Designing a nanobody against a Porphyromonas stress-response A/B barrel protein

The target is a stress-response A/B barrel domain-containing protein from Porphyromonas, possibly just one domain of it.

Target sequence: MIRHIVMFKLKEELSERDLTDIISRAKTELEALVPKIDVLRDLKVYTNVNPKEEYHFSLIADLDKFEDVEVYALHPDHMAIVTGLIKPNLAKRACVDIVV

Starting nanobody, numbered sequentially rather than by an antibody scheme: QVQLVETGGGLVQPGGSLRLSCTASGFDISLYIMTWYRQAPGKQRELVAVIGKSGNLANYTDSVRGRFTISRDNTKNMVYLQMNSLKPEDTAVYYCNVFEENSWGQGTQVTVSS

This is the structural model for those sequences.
């Protein structure tokens, strides 16, 4: 099984209210992808509670195999969230894909 | 330095064709999902097309599906957008971008007009 782990830093000009709203929407919309995307076994969004780290929230998704990560990434419902919500507000992203 | 440079835009009549090119420098595009976006005056940037790392998987926004084709040549570090059956509503500045990144070039202007 592949665990896809992504960390997101949002733009510094965003207010604390905007950050909270964006993260809440990201959690709701991204987690709702699980029944819509066949290769996606699970997806959870978590807020970073460590104030010393720059990343604001993370995504953890589980897939059967590494090739499924790209199928998930290019799925129309995922792309709509990325283009409409994540990318316009994004400053920095990091990702690892691990075998579990 | 990391750069994406778009070329191939121009003025074309409705029903015409254009081929856009994106030249990447400073990084290896074979490691990344690549995209084309466009921005019309007074509108937000919108996704046009996306292509997977190997070029075997692609997707499109509904308004261009069947008319536009995204492709890539990883050996030349390039991404392309073939635009056929162009319509006035395709008029925009077109940008290539790395799917996971939020860094934009100057873009290339496409104008579809009689």
């Amino acid at each position: 099984m592949i665990r896809h782990i992504v960390m997101f830093k949002l733009k510094e000009e965003l207010s604390e209210r905007d950050l909270t709203d964006i993260i809440s929407r990201a959690k709701t919309e991204l987690e709702a992808l699980v029944p819509k995307i066949d290769v996606l076994r699970d997806l959870k969004v978590y807020t970073n509670v460590n104030p010393k780290e720059e990343y604001h929230f993370s995504l953890i998704a589980d897939l059967d195999k590494f090739e499924d990560v790209e199928v998930y990434a290019l799925h129309p419902d995922h792309m709509a969230i990325v283009t409409g919500l994540i990318k316009p507000n994004l400053a920095k992203r990091a990702c690892v894909d691990i075998v579990v | 330095q990391v750069q994406l440079v778009e070329t191939g835009g121009g003025l074309v009549q409705p029903g015409g064709s254009l081929r856009l090119s994106c030249t990447a420098s400073g990084f290896d595009i074979s490691l990344y999902i690549m995209t084309w976006y466009r921005q019309a005056p007074g509108k937000q940037r919108e996704l046009v097309a996306v292509i997977g790392k190997s070029g075997n998987l692609a997707n499109y926004t509904d308004s261009v599906r069947g008319r536009f084709t995204i492709s890539r040549d990883n050996t030349k570090n390039m991404v392309y957008l073939q635009m056929n059956s162009l319509k006035p509503e395709d008029t925009a500045v077109y940008y290539c971008n790395v799917f996971e990144e939020n860094s934009w070039g100057q873009g290339t202007q496409v104008t579809v007009s009689s």

All structures and binding effects here are model predictions, and experiments might show something different.

Candidate 1. What happens when the nanobody's CDR3 takes the mutation E101→D? Prediction: the change is neutral. E101 hydrogen bonds to target K87 through its backbone, and D101 does the same. Shortening the acidic side chain probably matters little because the bond does not use it. The starting design remains the parent sequence.

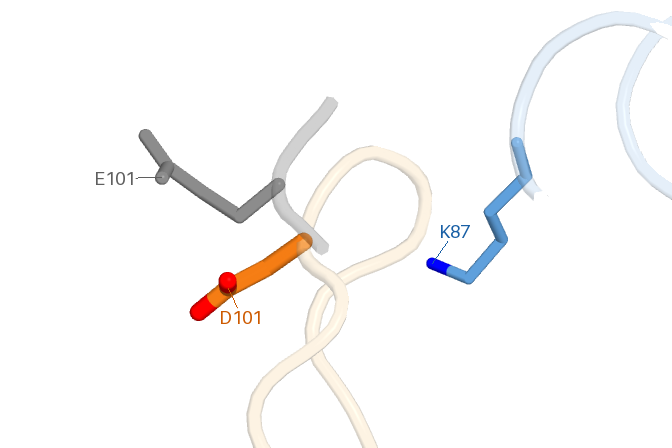
E101→D beside target K87, with the old side chain in gray, the new one in orange and target residues in blue. Here and below, any dashes link polar atoms that lie close in one sampled model; the text follows the consensus of the predictions, so the two can differ.

Candidate 2. How does a polar residue fare nearby in CDR3, with V98→S? Prediction: it is tolerated, with no gain. Serine keeps the backbone hydrogen bond that valine makes to target K87, although binder L57 loses contact with target E70. This position, too, seems to contribute mainly its main chain. The parent sequence keeps V98.

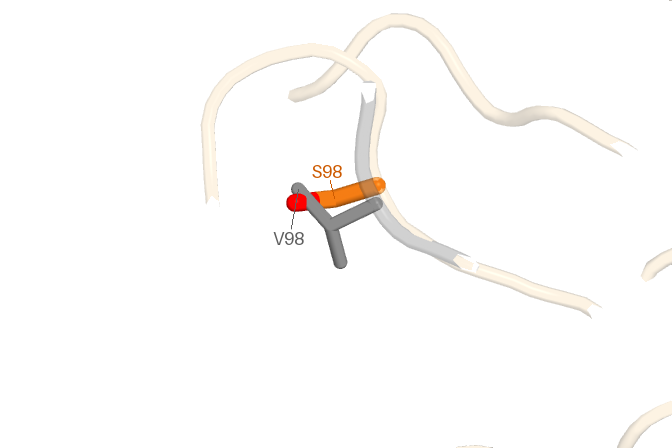
V98→S, with no target residue near enough to be drawn.

Candidate 3. What does G52→K, a long cationic side chain in CDR2, do to binding? Prediction: it is strongly deleterious. G52 only grazes target E70 and L74, and with lysine the complex cannot be modelled reliably. One might expect lysine to pair with E70, but a plausible reading is that there is too little room for it. Glycine stays.

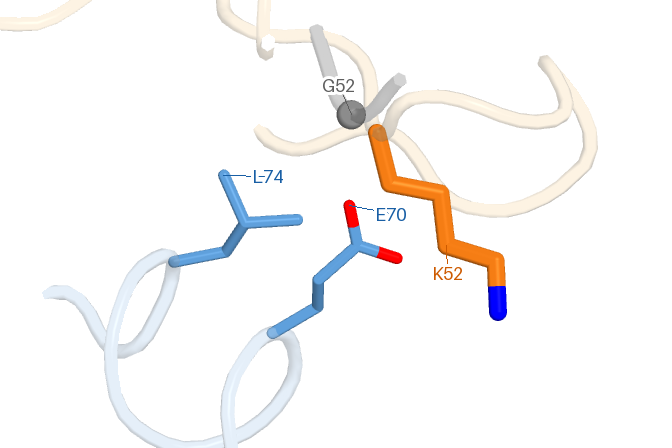
G52→K with target E70 and L74.

Candidate 4. Does N59→D, which puts a charge on another CDR2 residue, make a difference? Prediction: the mutation is neutral. N59 hydrogen bonds to the backbone of target L74, whereas aspartate, lacking the amide donor, merely brushes L74 and P76. Binder I33 gains contact with target E70 while binder L57 leaves L74. The hydrogen bond appears dispensable here, but the mutation earns no place in the parent sequence.

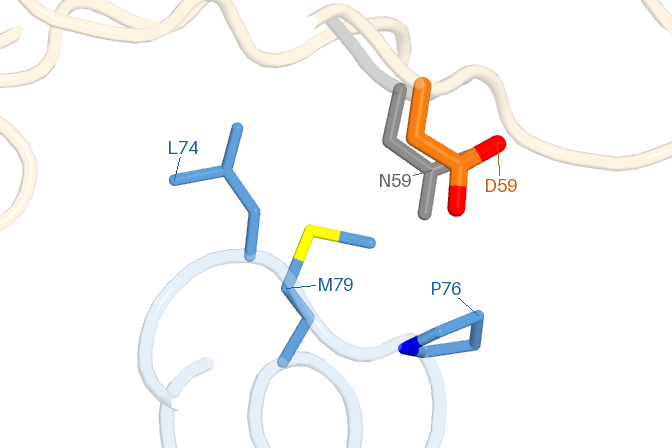
N59→D with target L74, P76 and M79.

Candidate 5. And what of an acid at the base of CDR3, N97→E? Prediction: it performs about as well as the parent sequence in silico. The hydrogen bond from N97 to target K87 becomes a salt bridge. Meanwhile binder W104 comes away from K87, and binder L57 from target E70 and L74. Those losses may cancel whatever the charge pair offers, and N97 is retained.

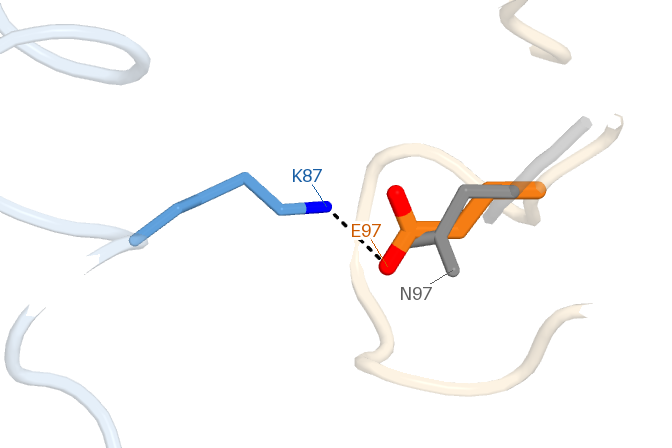
N97→E with target K87.

Candidate 6. Back in CDR2, how does the short, acidic substitution G52→D perform? Prediction: it underperforms in silico. Glycine's faint contact with target E70 and L74 gives way to a complex with no dependable binding geometry. Repulsion from E70 is conceivable, but lysine also fares badly, so bulk or the burial of any charge is the broader possible explanation. The mutation is dropped.

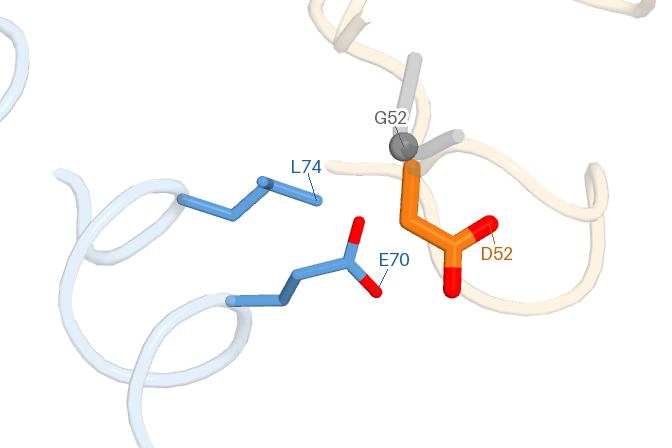
G52→D with target E70 and L74.

Candidate 7. What follows from trading an aromatic ring for a branched chain in CDR3, F99→L? Prediction: the candidate binds more tightly in the model. F99 rests against target H78 and V82, while leucine lies against M79 instead and preserves the backbone hydrogen bond to K87. Framework Y37 of the binder also gains a hydrogen bond to target T83. Leucine may suit the flexible, nonpolar methionine and let the nanobody settle better on this helix. This becomes the parent sequence.

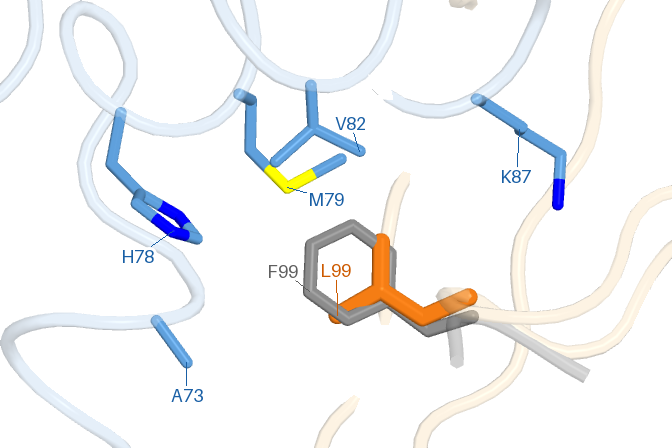
F99→L with target A73, H78, M79, V82 and K87.

Candidate 8. How does a small, uncharged side chain do in CDR2, with G52→S? Prediction: it is advantageous. Like glycine, serine makes only glancing contact with target E70 and L74, but the neighboring binder K53 now leans against E70. Serine may steady the loop while avoiding the bulk and charge of lysine or aspartate, though its own contacts do not explain the gain. S52 joins L99 in the parent sequence.

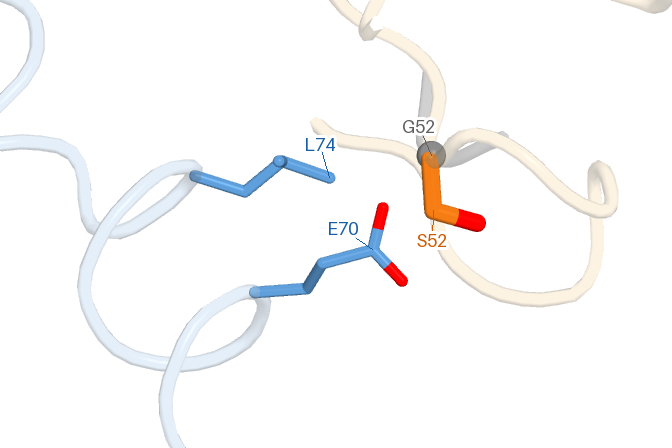
G52→S with target E70 and L74.

Candidate 9. What is the effect of E100→Y, an aromatic residue in place of a CDR3 acid? Prediction: the candidate outperforms the parent sequence in silico. E100 lies against target R93 and by now also forms a salt bridge with it. Tyrosine gives up the bridge, stays against R93 and reaches target V82 as well. A broad ring that covers both an arginine and a nonpolar side chain is probably worth more here than a charge pair competing with water. Y100 is carried forward.

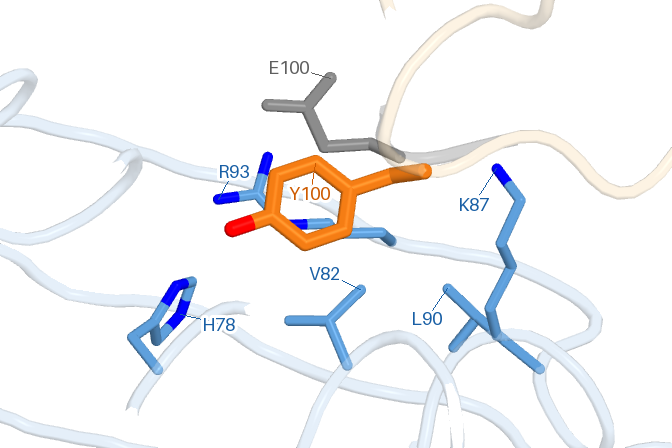
E100→Y with target H78, V82, K87, L90 and R93.

Candidate 10. What happens if L57→G removes a CDR2 side chain altogether? Prediction: the design is expected to bind more weakly. Leucine sits against target E70 and V71, whereas glycine is left with only a faint touch on L74. The likely cost is the lost nonpolar cover over this stretch of helix, perhaps along with a floppier loop. L57 stays.

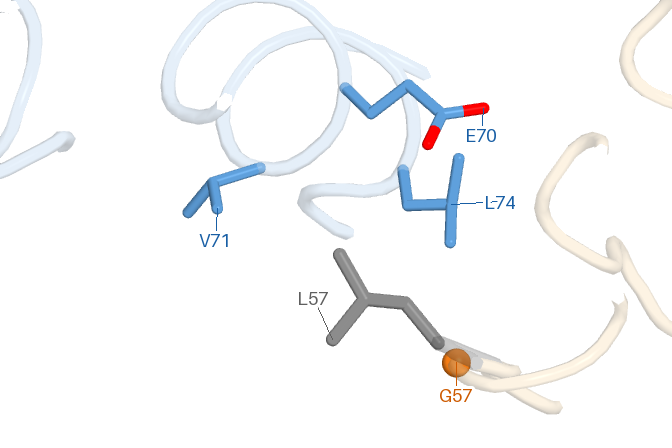
L57→G with target E70, V71 and L74.

Candidate 11. How does the design respond to V50→K at the start of CDR2? Prediction: the mutation is severely damaging. Valine nestles against target L74 and M79, and the lysine variant yields no trustworthy model of the complex. A long, charged side chain between these hydrophobic residues would presumably shed water without finding a partner. The parent sequence is unchanged.

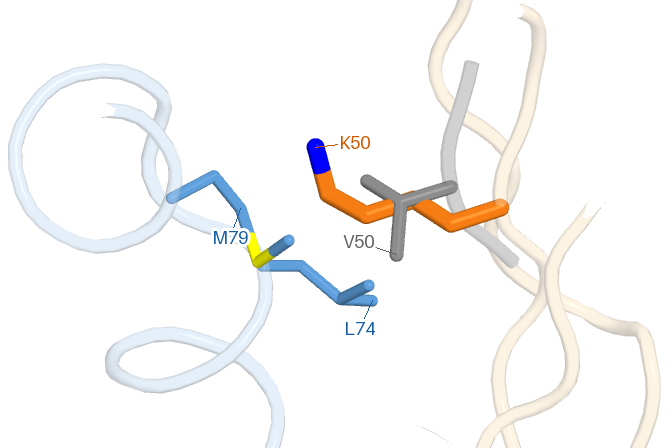
V50→K with target L74 and M79.

Candidate 12. What does a positive charge in CDR3, L99→R, bring? Prediction: much weaker binding. Arginine retains leucine's contact with target M79 and the backbone hydrogen bond to K87, and binder Y100 gains contact with target L90. However, the new charge lies close to target R93. Repulsion, together with placing a charge on a largely nonpolar patch, probably outweighs the preserved contacts. Leucine is kept.

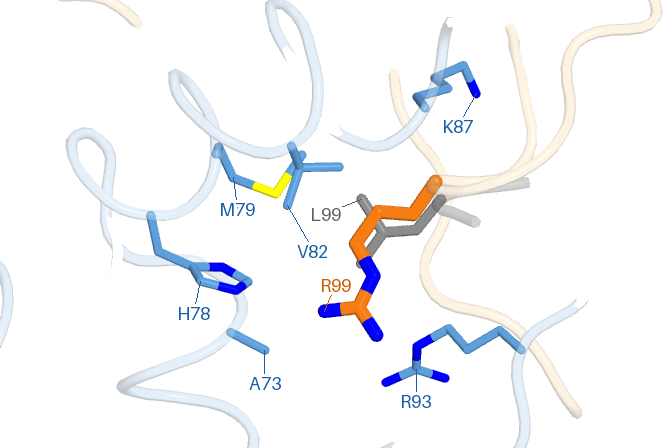
L99→R with target A73, H78, M79, V82, K87 and R93.

Candidate 13. How does a larger CDR2 side chain, L57→Y, compare? Prediction: it underperforms in silico. Tyrosine keeps leucine's contacts with target E70 and V71 and adds L74, so the contacts alone do not account for the decline. Taken with the glycine result, this suggests that a medium-sized aliphatic residue fits best, and that touching more of the target need not help. L57 remains.

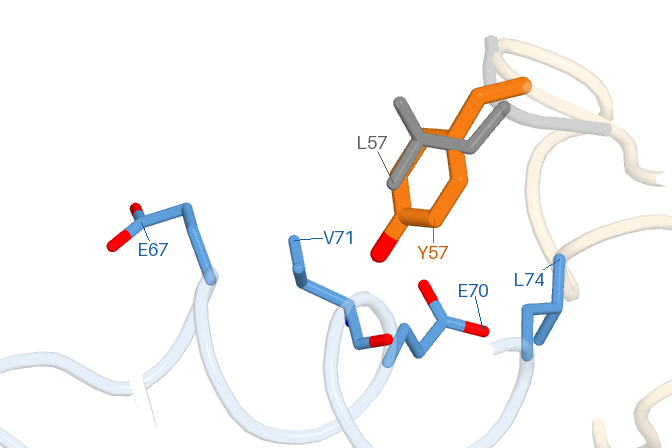
L57→Y with target E67, E70, V71 and L74.

Candidate 14. What about a negative charge in CDR3, L99→D? Prediction: it is highly deleterious. Aspartate holds the backbone hydrogen bond to target K87 but loses M79. Binder Y37 no longer rests on K87 and binder V98 loses its backbone bond to it, although Y100 picks up target I86 and L90. Since both arginine and aspartate do so poorly, the site seems to reject charge of either sign. The parent sequence keeps L99.

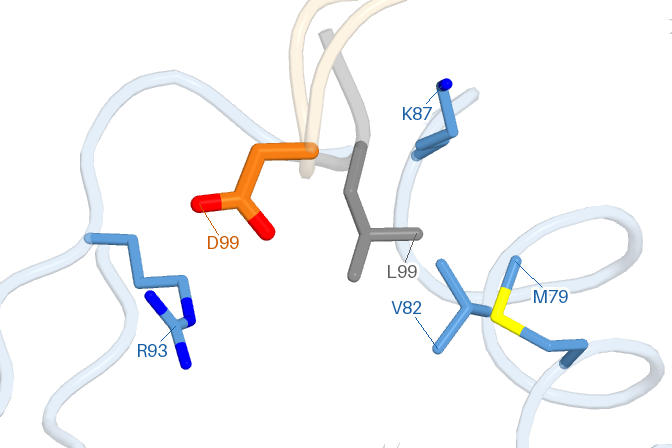
L99→D with target M79, V82, K87 and R93.

Candidate 15. Where does L99→Y, a polar aromatic at the same position, leave the design? Prediction: it is tolerated, roughly matching the parent sequence. Tyrosine trades target M79 for A73, H78 and V82, hydrogen bonds to H78 and the A73 backbone, and keeps the backbone bond to K87. Binder N59 shifts from target P76 to M79, and binder Y100 reaches H78. The new hydrogen bonds may explain why tyrosine keeps pace with leucine when phenylalanine, in an earlier background, does not. With no gain, L99 stays.

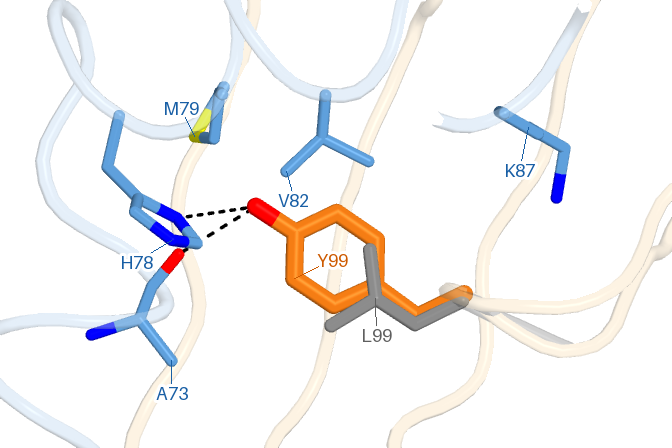
L99→Y with target A73, H78, M79, V82 and K87.

Candidate 16. What does the smaller, more polar residue of I33→T do in CDR1? Prediction: it is deleterious. Isoleucine presses against target L74, which threonine scarcely reaches. Binder S52 gains contact with E70 and L74, including a hydrogen bond to E70, but in the framework Y37 loses its hydrogen bond and contact with target T83, and L47 leaves M79. Isoleucine may therefore help seat the whole nanobody, and it is retained.

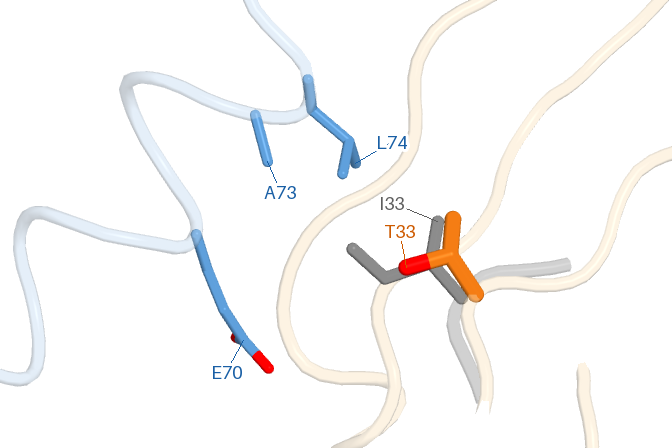
I33→T with target E70, A73 and L74.

Candidate 17. Does removing a CDR3 charge with E101→S change anything? Prediction: the effect is neutral. The backbone hydrogen bond to target K87 persists, and binder Y100 adds a contact with target L90. Glutamate, aspartate and serine all behave alike, which suggests that neither length nor charge matters much at this position. The parent sequence keeps E101.

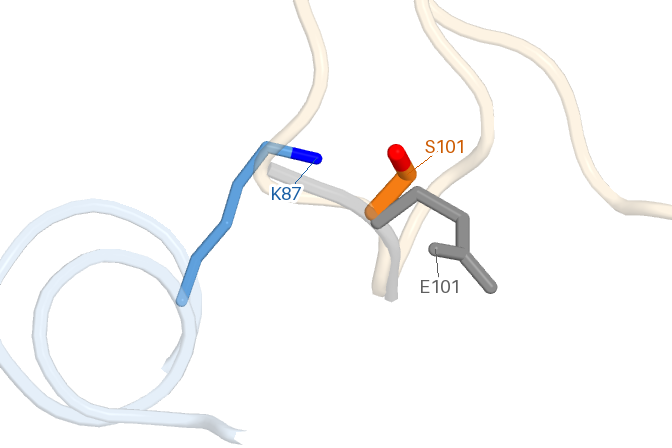
E101→S with target K87.

Candidate 18. How does adding a single carbon in CDR2, V50→I, play out? Prediction: the candidate is expected to bind more weakly. Isoleucine meets the same target residues as valine, L74 and M79, so the contacts reveal no cause. One possibility is that valine already fills the space and even a little more volume strains the fit. V50 stays.

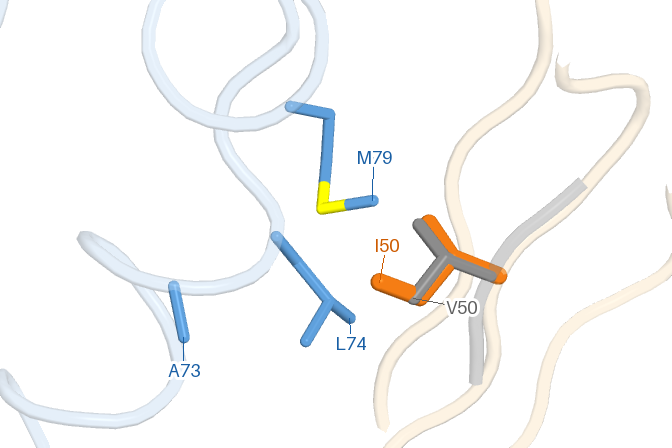
V50→I with target A73, L74 and M79.

Candidate 19. And an aromatic ring there, V50→F? Prediction: it underperforms in silico. Phenylalanine still lies on target L74 and M79, and binder S52, L99 and Y100 gain contacts with target L74, V82 and L90, respectively. Yet binder Y37 loses its hydrogen bond and contact with T83, and binder N59 its bond to the L74 backbone. The ring appears to shift the interface, consistent with a site sized for valine. The mutation is not kept.

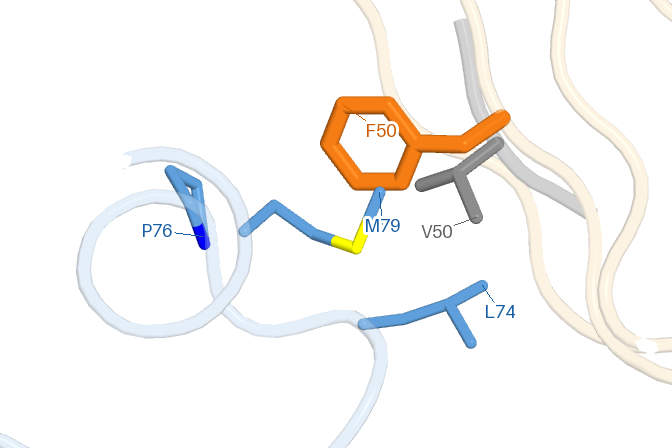
V50→F with target L74, P76 and M79.

The best design overall is candidate 9, which combines G52→S, F99→L and E100→Y. It far outperforms the starting nanobody in silico, and its interface is modelled with confidence.

Final sequence: QVQLVETGGGLVQPGGSLRLSCTASGFDISLYIMTWYRQAPGKQRELVAVISKSGNLANYTDSVRGRFTISRDNTKNMVYLQMNSLKPEDTAVYYCNVLYENSWGQGTQVTVSS

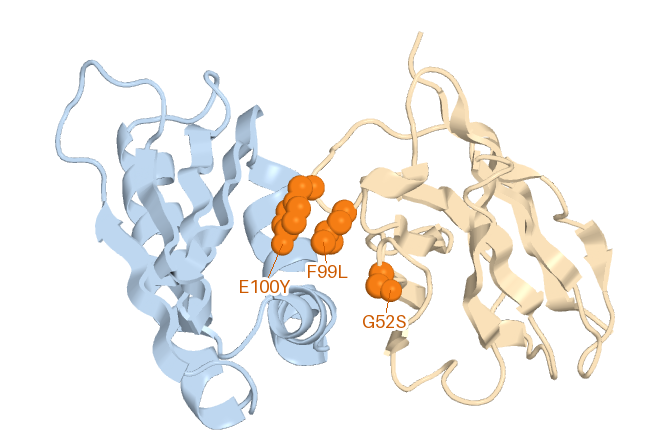
The whole final complex, with the target in pale blue, the nanobody in pale orange and the side chains that differ from the start as orange spheres.

What does this target want from a binder? The predictions favor well-fitted, nonpolar cover of its helical surface around V71, L74, M79 and V82. On the nanobody, that means isoleucine at 33 against target L74, valine at 50 against L74 and M79, and leucine at 57 against E70 and V71. Position 99 does best with leucine against M79, or about equally with tyrosine, which can hydrogen bond nearby. Position 100 prefers tyrosine spanning target V82 and R93 to a salt-bridging glutamate, and position 52 prefers a small, uncharged serine.

Target K87 is the main polar anchor in the models, held by binder N97 and the backbones of residues 98, 99 and 101, with framework Y37 and W104 alongside. Y37 also hydrogen bonds to target T83, and framework L47 rests on M79, though none of these framework residues is varied here. The substitutions tried at binder positions 59, 97, 98 and 101 make little predicted difference, so these look like the places with some freedom.

The predictions argue against lysine at 50, a charge of either sign at 52 or 99, anything bulkier than valine at 50, glycine or tyrosine at 57, and threonine at 33. Extra contacts or a new salt bridge do not by themselves improve predicted binding, and what the models seem to reward is a side chain of suitable size and polarity for its site.